User: A glutamate on a helix of sulfur reduction protein DsrE, from Heliomicrobium, lies in an acidic patch facing an antibody Fv. How do the two proteins meet?

Target: MRDFPAFLVTLSFDKSDENRVTVAFTFAVEALKKGHTAGLVLLIEGVRVAEQGHVDTIDIGAPFRPVKELLDEFLALGGKLYICAACLHHNHVENLMPEAIVITGPDIVDFYMNAKSVAQFN

Starting Fv: VH: QVQLVQSGAEVKKPGSSVKVSCKVSGGTFRLYVINWVRQAPGQGLEWMGRIVVVSGDTNYAQKFQGRVTITADESTSTAYMELSSLRSEDTAVYYCARTFNGLGMDIWGQGTMVTVSS VL: DIQMTQSPSSLSASVGDRVTITCQASQDIGSSLNWYQHKPGKAPNLLISDASKLQTGVPSRFSGSGSGTHFTFTISSLQPEDIATYYCQHYKAGLISTFGQGTKLEIK

Co-folded model of the target and the binder:
Amino acid sequence: MRDFPAFLVTLSFDKSDENRVTVAFTFAVEALKKGHTAGLVLLIEGVRVAEQGHVDTIDIGAPFRPVKELLDEFLALGGKLYICAACLHHNHVENLMPEAIVITGPDIVDFYMNAKSVAQFN
Amino acid sequence: QVQLVQSGAEVKKPGSSVKVSCKVSGGTFRLYVINWVRQAPGQGLEWMGRIVVVSGDTNYAQKFQGRVTITADESTSTAYMELSSLRSEDTAVYYCARTFNGLGMDIWGQGTMVTVSS
Amino acid sequence: DIQMTQSPSSLSASVGDRVTITCQASQDIGSSLNWYQHKPGKAPNLLISDASKLQTGVPSRFSGSGSGTHFTFTISSLQPEDIATYYCQHYKAGLISTFGQGTKLEIK
């Protein structure tokens, strides 16, 4: 039986747009704190967010929290971090964090079609 | 092989406080939610509260609001539960338990007996 | 606050019997319900998470089902080592959690 997050966040940026990375995780964490299920799908260059250590230096300053803290809290609260397989290969990402879940294009479409709400940070 | 090891048994007088520790070995402490659950003699399990380690965010059951404080220290991989204004009915075994990735409490400490008596 | 009510409060059954325990939530909790086994002198043991997901190493005779407000826990063929008290729990990481009052299971 496949579980679909009710709140789906998509993110196609990494250090190329630290604001988008920060806000994407902020919304995802807030959804979890409100008792919703949440998934965050990394696409295009955003797949680098799932490299170990990649987000450790992303801190855009108050009132926002560092992305490392947000990512860790997202995972602690049961957030699901999904990574597009084709994008992963295209960007030559190798050192993935163990919590990352590799998915396919068809999987991503299923997540879109079954979410109650989608927030896109593209 | 994550393990939770709690501090030893305590005997306390009414009106005092107790602070129970829960040291986590193995795994990645900052990614956990640490829950505290107690069982008084002849009673069922009672959830007291939890802390999200990385953020320090806490939630407490209404019954314990104002008397319980849960904290975590990442540098020692240890969570704490402090219960104040102790009464005889607070006599119980106190457990810490980890949740990870939104699942249930799959790893528990061994329990700490707290006895409140004159 | 969400209240969790288990039925029955106690149960006596023979080895090999099918055992069923139910849990009712005071409001819709989706599938956010866990089942625990608790034996005296030991820490509770998580058997089932998220209504129906069997934990690693838990025997297949244990199962869970349900969603919303009504949940069922089943032991398909009772074994002597299954003597324990069983608890349901509403759990969602962002929310306050609540245990049911427990069901004490004994062997005839």

Advisor: Every structure and binding effect discussed here is predicted, not measured. Numbering is sequential along each chain, and antibody residues are marked heavy or light.

That glutamate, target E73, hydrogen-bonds with heavy S55 and rests against heavy V52 and V54. Nearby, heavy R30 forms a salt bridge with target D72, while CDR-L3 covers target G35 and L77.

User: The first trial makes heavy S to Y at position 55, D to L at 57 and N to H at 101, plus light A to Q at 93. What happens?

Advisor: Originally, heavy S55 and N101 hydrogen-bond with target E73 and K80 respectively, heavy D57 grazes target K33, and light A93 meets target L77. The variant scores far below the start. It has no reliable pose, and no single substitution can be blamed.

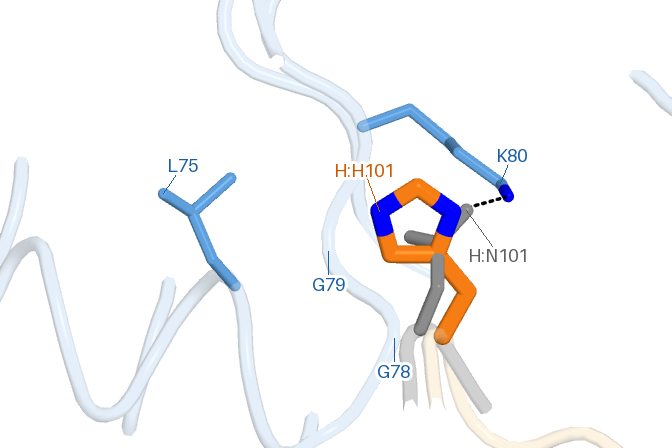
Heavy N to H at position 101 near target L75 and K80, with the old side chain gray, the new one orange and target residues blue. The close-ups each come from a single predicted structure, whose polar contacts are dashed; the text follows the consensus of the predictions, so the two can differ.

User: What about light G to D at position 30, S to Y at 31, S to D at 52 and I to P at 96?

Advisor: None of the original residues touches the target steadily. This set outperforms the start in silico and becomes the parent sequence, the base for further trials. Light Y31 in CDR-L1 lies against target R2, which also gains a salt bridge with light D52 in CDR-L2 and a backbone hydrogen bond with light D50. Light K53 loses its bridge to target D3. An aromatic ring and a carboxylate both suit arginine, which plausibly explains the gain, though no substitution is isolated.

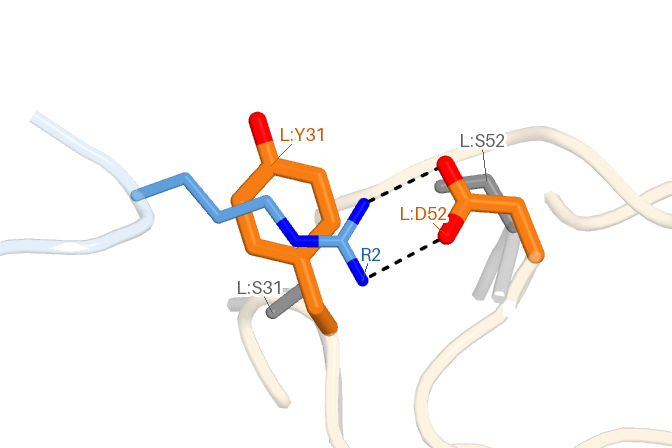
Light S to Y at position 31 and S to D at 52, with target R2.

User: And heavy S to R at position 55 with light L to P at 95?

Advisor: Heavy S55 bonds to target E73, and light L95 sits against target G35. The pair scores far below the parent sequence, without a dependable pose. Arginine may be too bulky despite its complementary charge, or proline may distort CDR-L3.

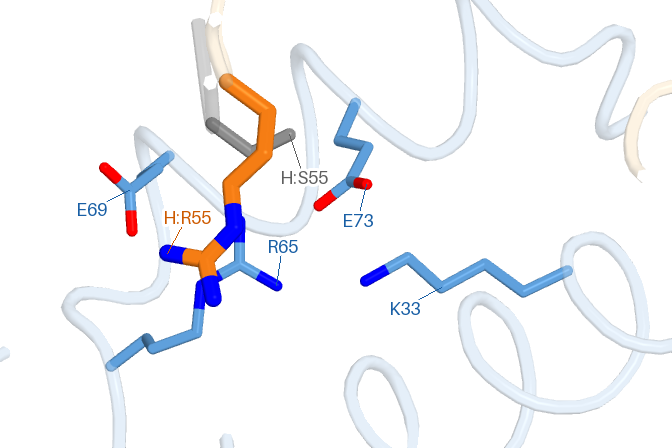
Heavy S to R at position 55, near target E69 and E73.

User: How does heavy N to K at position 101 fare with light Y to N at 31?

Advisor: Heavy N101 in CDR-H3 bonds to target K80, and light Y31 leans on target R2. The result is about level with the parent sequence, which stays. Heavy K101 only brushes the target around K80 and E99, light N31 grazes target D3, and light D50 and D52 lose their bonds to target R2. A gain and a loss could be cancelling.

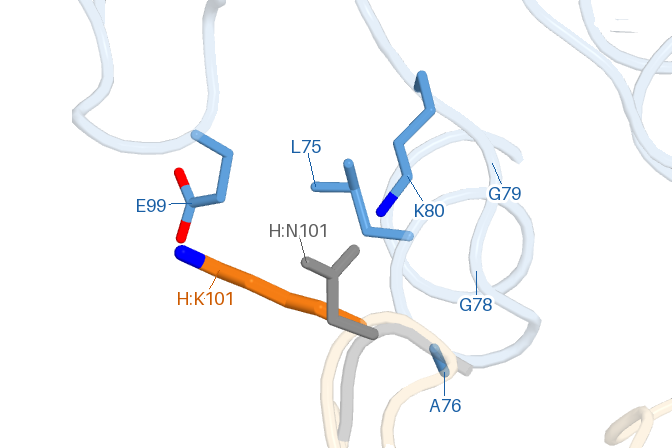
Heavy N to K at position 101, near target K80 and E99.

User: What of light G to S at position 94 and L to Y at 95?

Advisor: Light G94 skims target L32, K33 and L77, while light L95 covers target G35. This variant underperforms the parent sequence in silico. Light S94 hydrogen-bonds to the backbone of target K33, but light Y95 finds no lasting contact, light A93 leaves target L77, and heavy V52 leaves target E73. The lost packing probably outweighs the new bond.

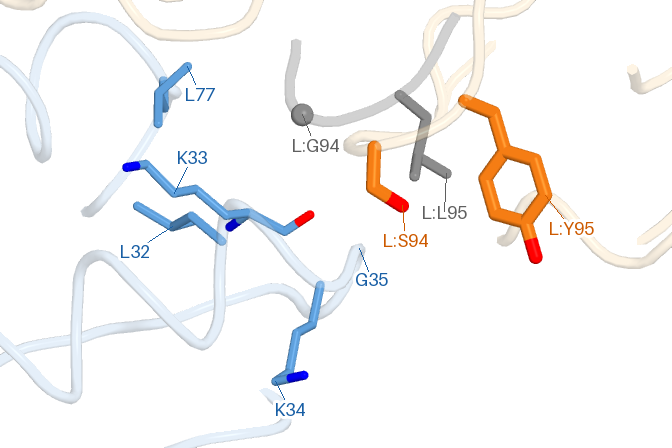
Light G to S at position 94 and L to Y at 95, near target K33, G35 and L77.

User: Does heavy L to I at position 31 matter?

Advisor: Heavy L31 in CDR-H1 rests on target D72. Isoleucine scores below the parent sequence. It touches the same residue, so the contacts do not explain the drop.

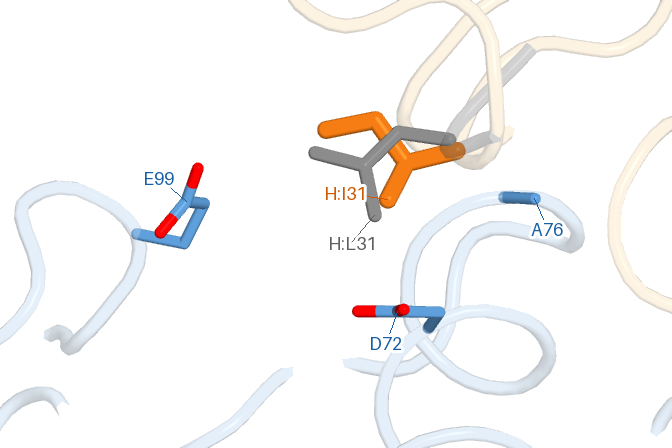
Heavy L to I at position 31, near target D72 and A76.

User: And light L to F at position 95 alone?

Advisor: Light L95 lies against target G35. Phenylalanine underperforms the parent sequence in silico. It makes no stable contact, light K92 loses its hydrogen bond to the backbone of target G35, and the packing of heavy V52 and light A93 goes again. As with tyrosine, a ring seems to fit poorly here.

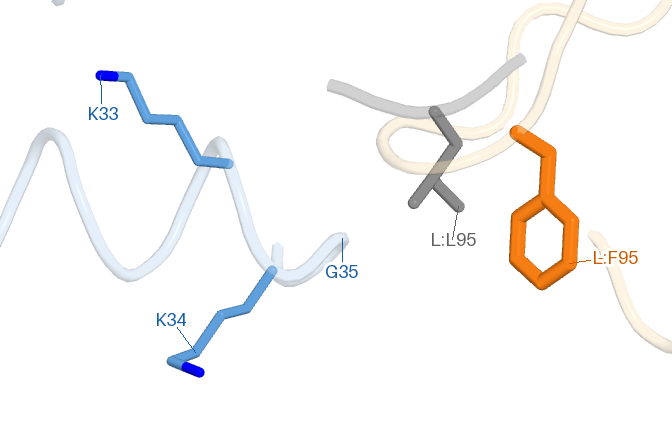
Light L to F at position 95, near target K33, K34 and G35.

User: What comes of heavy V to I at position 54 with D to T at 57?

Advisor: In CDR-H2, heavy V54 nestles among target E69, D72 and E73, and heavy D57 sits near the like charge of target E73. The pair scores far below the parent sequence. Heavy I54 keeps the same partners and heavy T57 grazes target K33 and E73, but heavy V33 parts from target A76. Extra bulk may shift the antibody on the helix, though either substitution could be responsible.

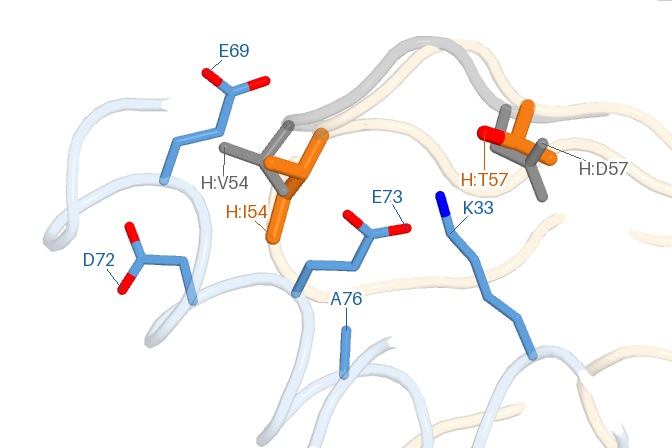
Heavy V to I at position 54 and D to T at 57, near target K33, E69, D72 and E73.

User: Suppose heavy R to N at position 30, V to Y at 33 and N to E at 101 accompany light D to Q at 52?

Advisor: These residues contact target D72, A76, K80 and R2, in that order. In silico, the variant underperforms the parent sequence by a wide margin. Its pose is uncertain, but removing the charges that pair with target D72 and R2 may contribute.

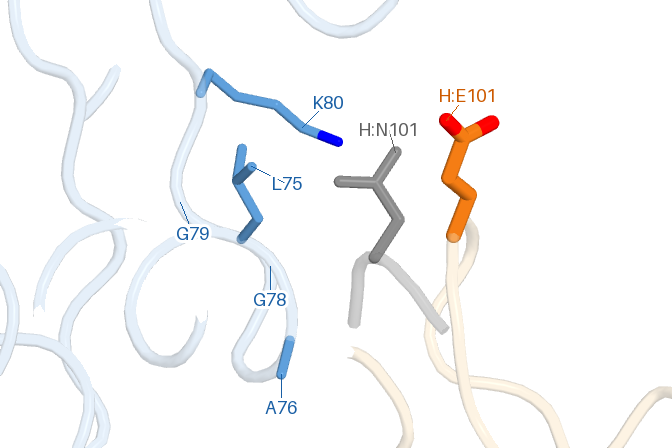
Heavy N to E at position 101, laid onto the parent sequence's pose near target A76 and K80.

User: What about light Y to S at position 31 and D to S at 52?

Advisor: Both residues engage target R2. Restoring the serines scores below the parent sequence. Neither holds a target contact, and the backbone bond between light D50 and target R2 disappears. This supports a contribution from the tyrosine and aspartate as a pair.

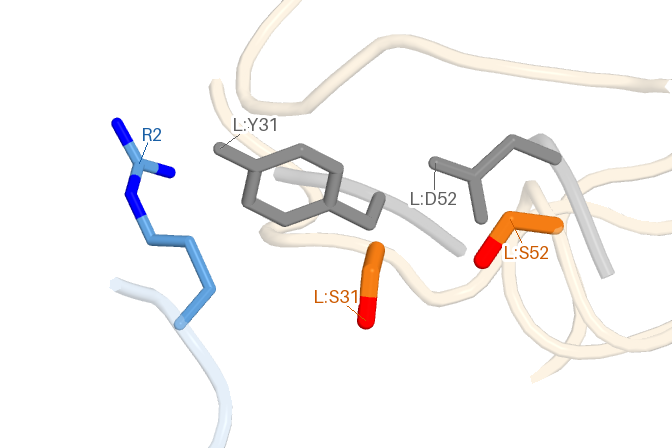
Light Y to S at position 31 and D to S at 52, with target R2.

User: And heavy V to R at position 54 with light Y to E at 31?

Advisor: Heavy V54 fits against the target's acidic helix, and light Y31 against target R2. The variant scores far below the parent sequence and has no trustworthy pose. Both new charges look complementary, so shape may matter more at one or both positions.

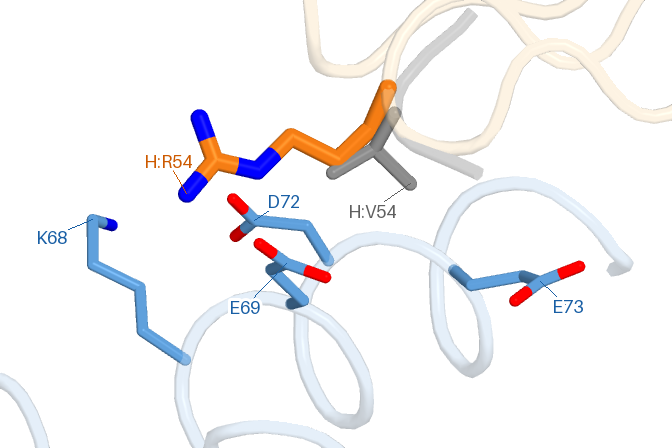
Heavy V to R at position 54, near target E69, D72 and E73.

User: How does heavy L to T at position 31 do?

Advisor: Heavy L31 contacts target D72. Threonine roughly ties with the parent sequence and is not kept. It only brushes target D72 and A76, suggesting that close packing here is dispensable. Since threonine is beta-branched too, branching alone cannot explain the isoleucine result.

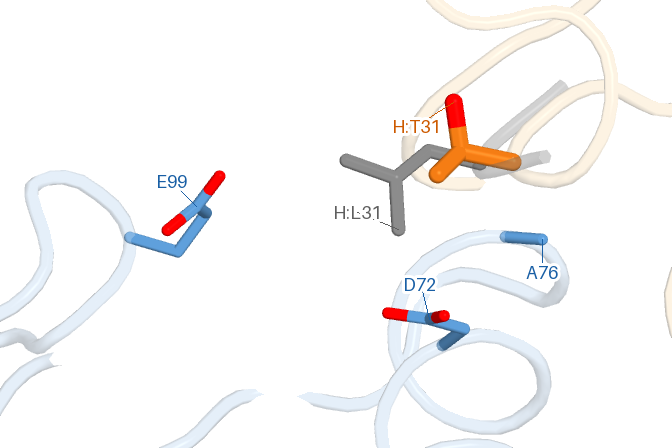
Heavy L to T at position 31, near target D72 and A76.

User: What does heavy V to Y at position 54 do alone?

Advisor: Heavy V54 touches target E69, D72 and E73. Tyrosine greatly underperforms the parent sequence in silico, leaving no reliable pose. Every larger residue tried here accompanies a steep drop, which suggests a tight space.

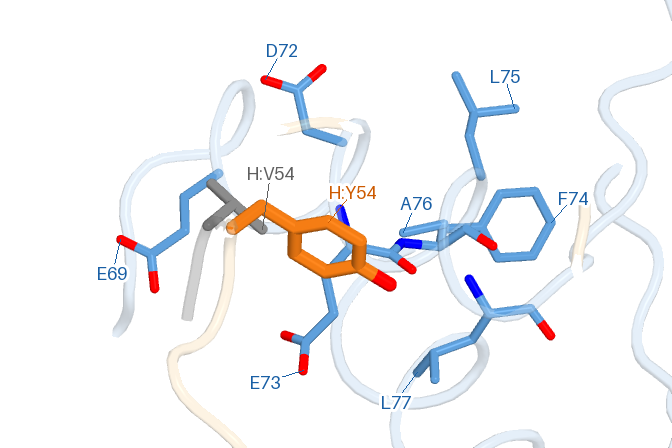
Heavy V to Y at position 54, laid onto the parent sequence's pose near target E69, D72 and E73.

User: How about heavy R to K at position 30 and S to Y at 55, with light D to E at 52 and G to E at 94?

Advisor: Heavy R30 and light D52 form salt bridges with target D72 and R2, heavy S55 bonds to target E73, and light G94 skims the target around K33. This set scores far below the parent sequence. Without a credible pose the cause is unclear, although every trial enlarging heavy S55 fares similarly.

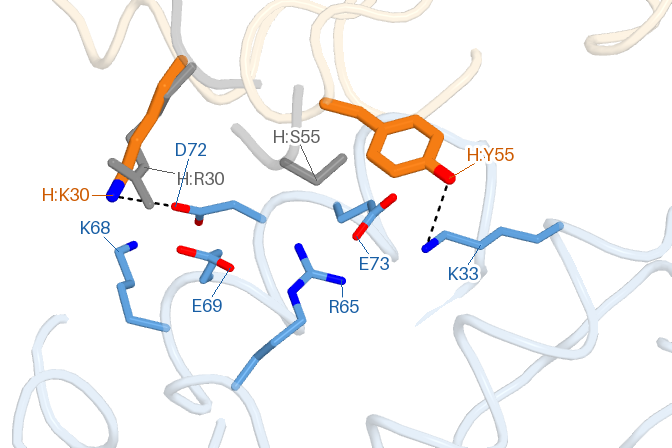
Heavy S to Y at position 55 and R to K at 30, near target K68, D72 and E73.

User: And heavy D to L at position 57 with G to F at 102?

Advisor: Heavy D57 lies near target E73, and heavy G102 lightly touches target L75 through G78. The pair falls far below the parent sequence in silico, with its placement unresolved. Phenylalanine may crowd the helix end, or the aspartate may matter despite its acidic neighbor.

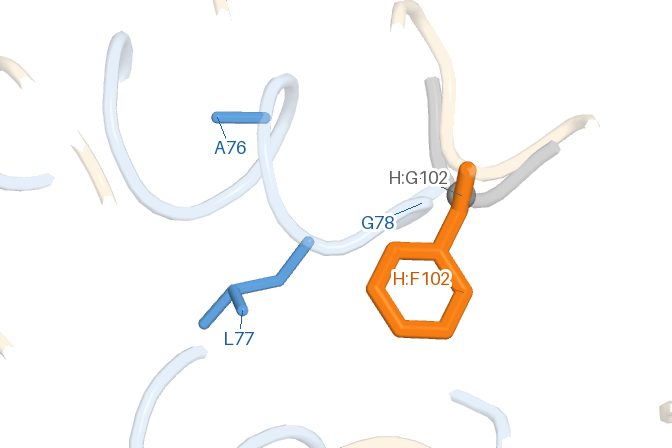
Heavy G to F at position 102, near target A76, L77 and G78.

User: What follows from heavy L to E at position 103 and light S to D at 32?

Advisor: Neither original residue has a persistent target contact. The variant scores above the parent sequence and replaces it. The new residues make no steady contact either. Light K53 no longer sits near the like charge of target R2, while light K92 loses its hydrogen bond to target G35. Longer-range electrostatics may help, but the contacts offer no clear explanation.

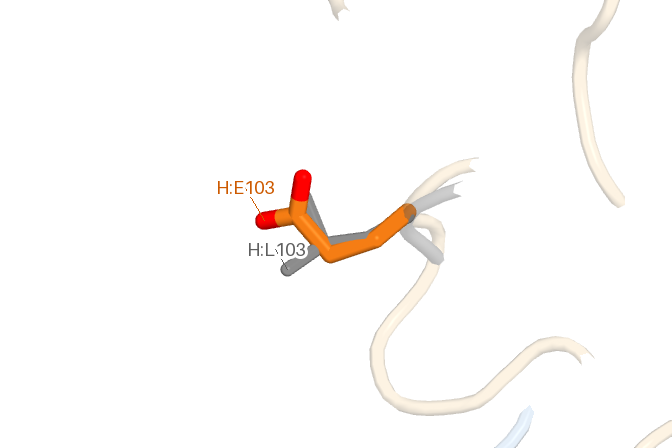
Heavy L to E at position 103, with no target residue close enough to draw.

User: And heavy N to R at position 101?

Advisor: Heavy N101 hydrogen-bonds with target K80. Arginine outperforms the parent sequence in silico and is kept. It lies against target E99 and forms a salt bridge with it, probably thanks to its long reach and broad charged tip. Lysine only grazes that glutamate, though in a different sequence background.

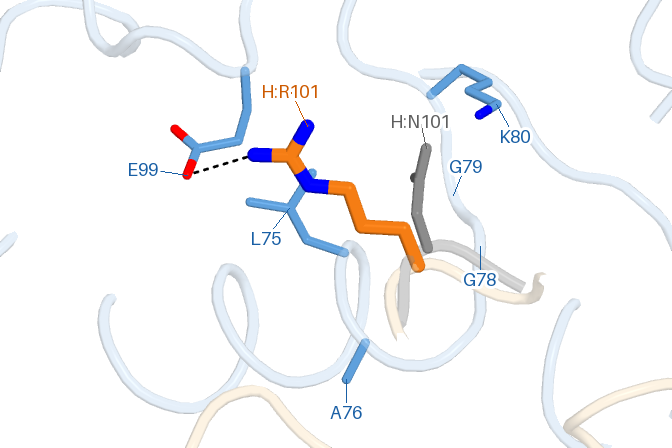
Heavy N to R at position 101, near target K80 and E99.

User: Which design is best overall?

Advisor: The one carrying light D30, Y31, D32, D52 and P96 with heavy R101 and E103. It scores far above the start, and its interface is predicted with confidence.

Final Fv: VH: QVQLVQSGAEVKKPGSSVKVSCKVSGGTFRLYVINWVRQAPGQGLEWMGRIVVVSGDTNYAQKFQGRVTITADESTSTAYMELSSLRSEDTAVYYCARTFRGEGMDIWGQGTMVTVSS VL: DIQMTQSPSSLSASVGDRVTITCQASQDIDYDLNWYQHKPGKAPNLLISDADKLQTGVPSRFSGSGSGTHFTFTISSLQPEDIATYYCQHYKAGLPSTFGQGTKLEIK

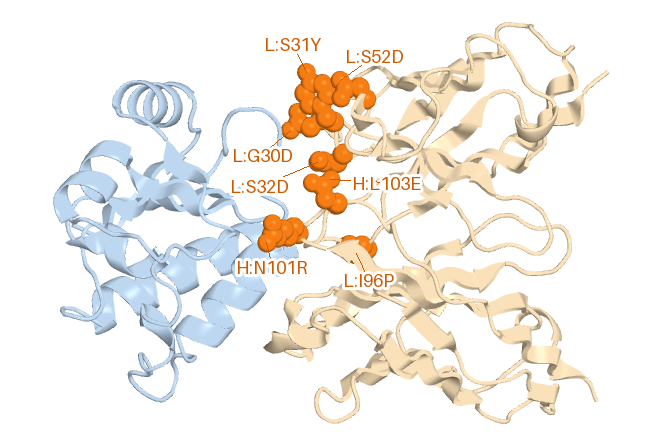
The whole final complex, with the target pale blue, the antibody pale orange and side chains that differ from the start as orange spheres.

User: What does this target want from a binder?

Advisor: The predictions favor compact side chains against the target helix: heavy V52 on target E73 and L77, heavy V54 among target E69, D72 and E73, and heavy S55 hydrogen-bonded to target E73. Heavy G102 bonds backbone to backbone with target A76, while aliphatic light A93 and L95 cover target L77 and G35.

Around that core, they favor complementary partners: arginines at heavy 30 and 101 for target D72 and E99, and tyrosine at light 31 with aspartate at light 52 for target R2. Acidic residues at heavy 103 and light 32 are favored together, without steady contacts.

They disfavor added bulk at heavy 54, aromatic rings at light 95 and isoleucine at heavy 31. Enlarging heavy 55 or 102, or replacing heavy D57, also looks risky, though only combined substitutions point that way.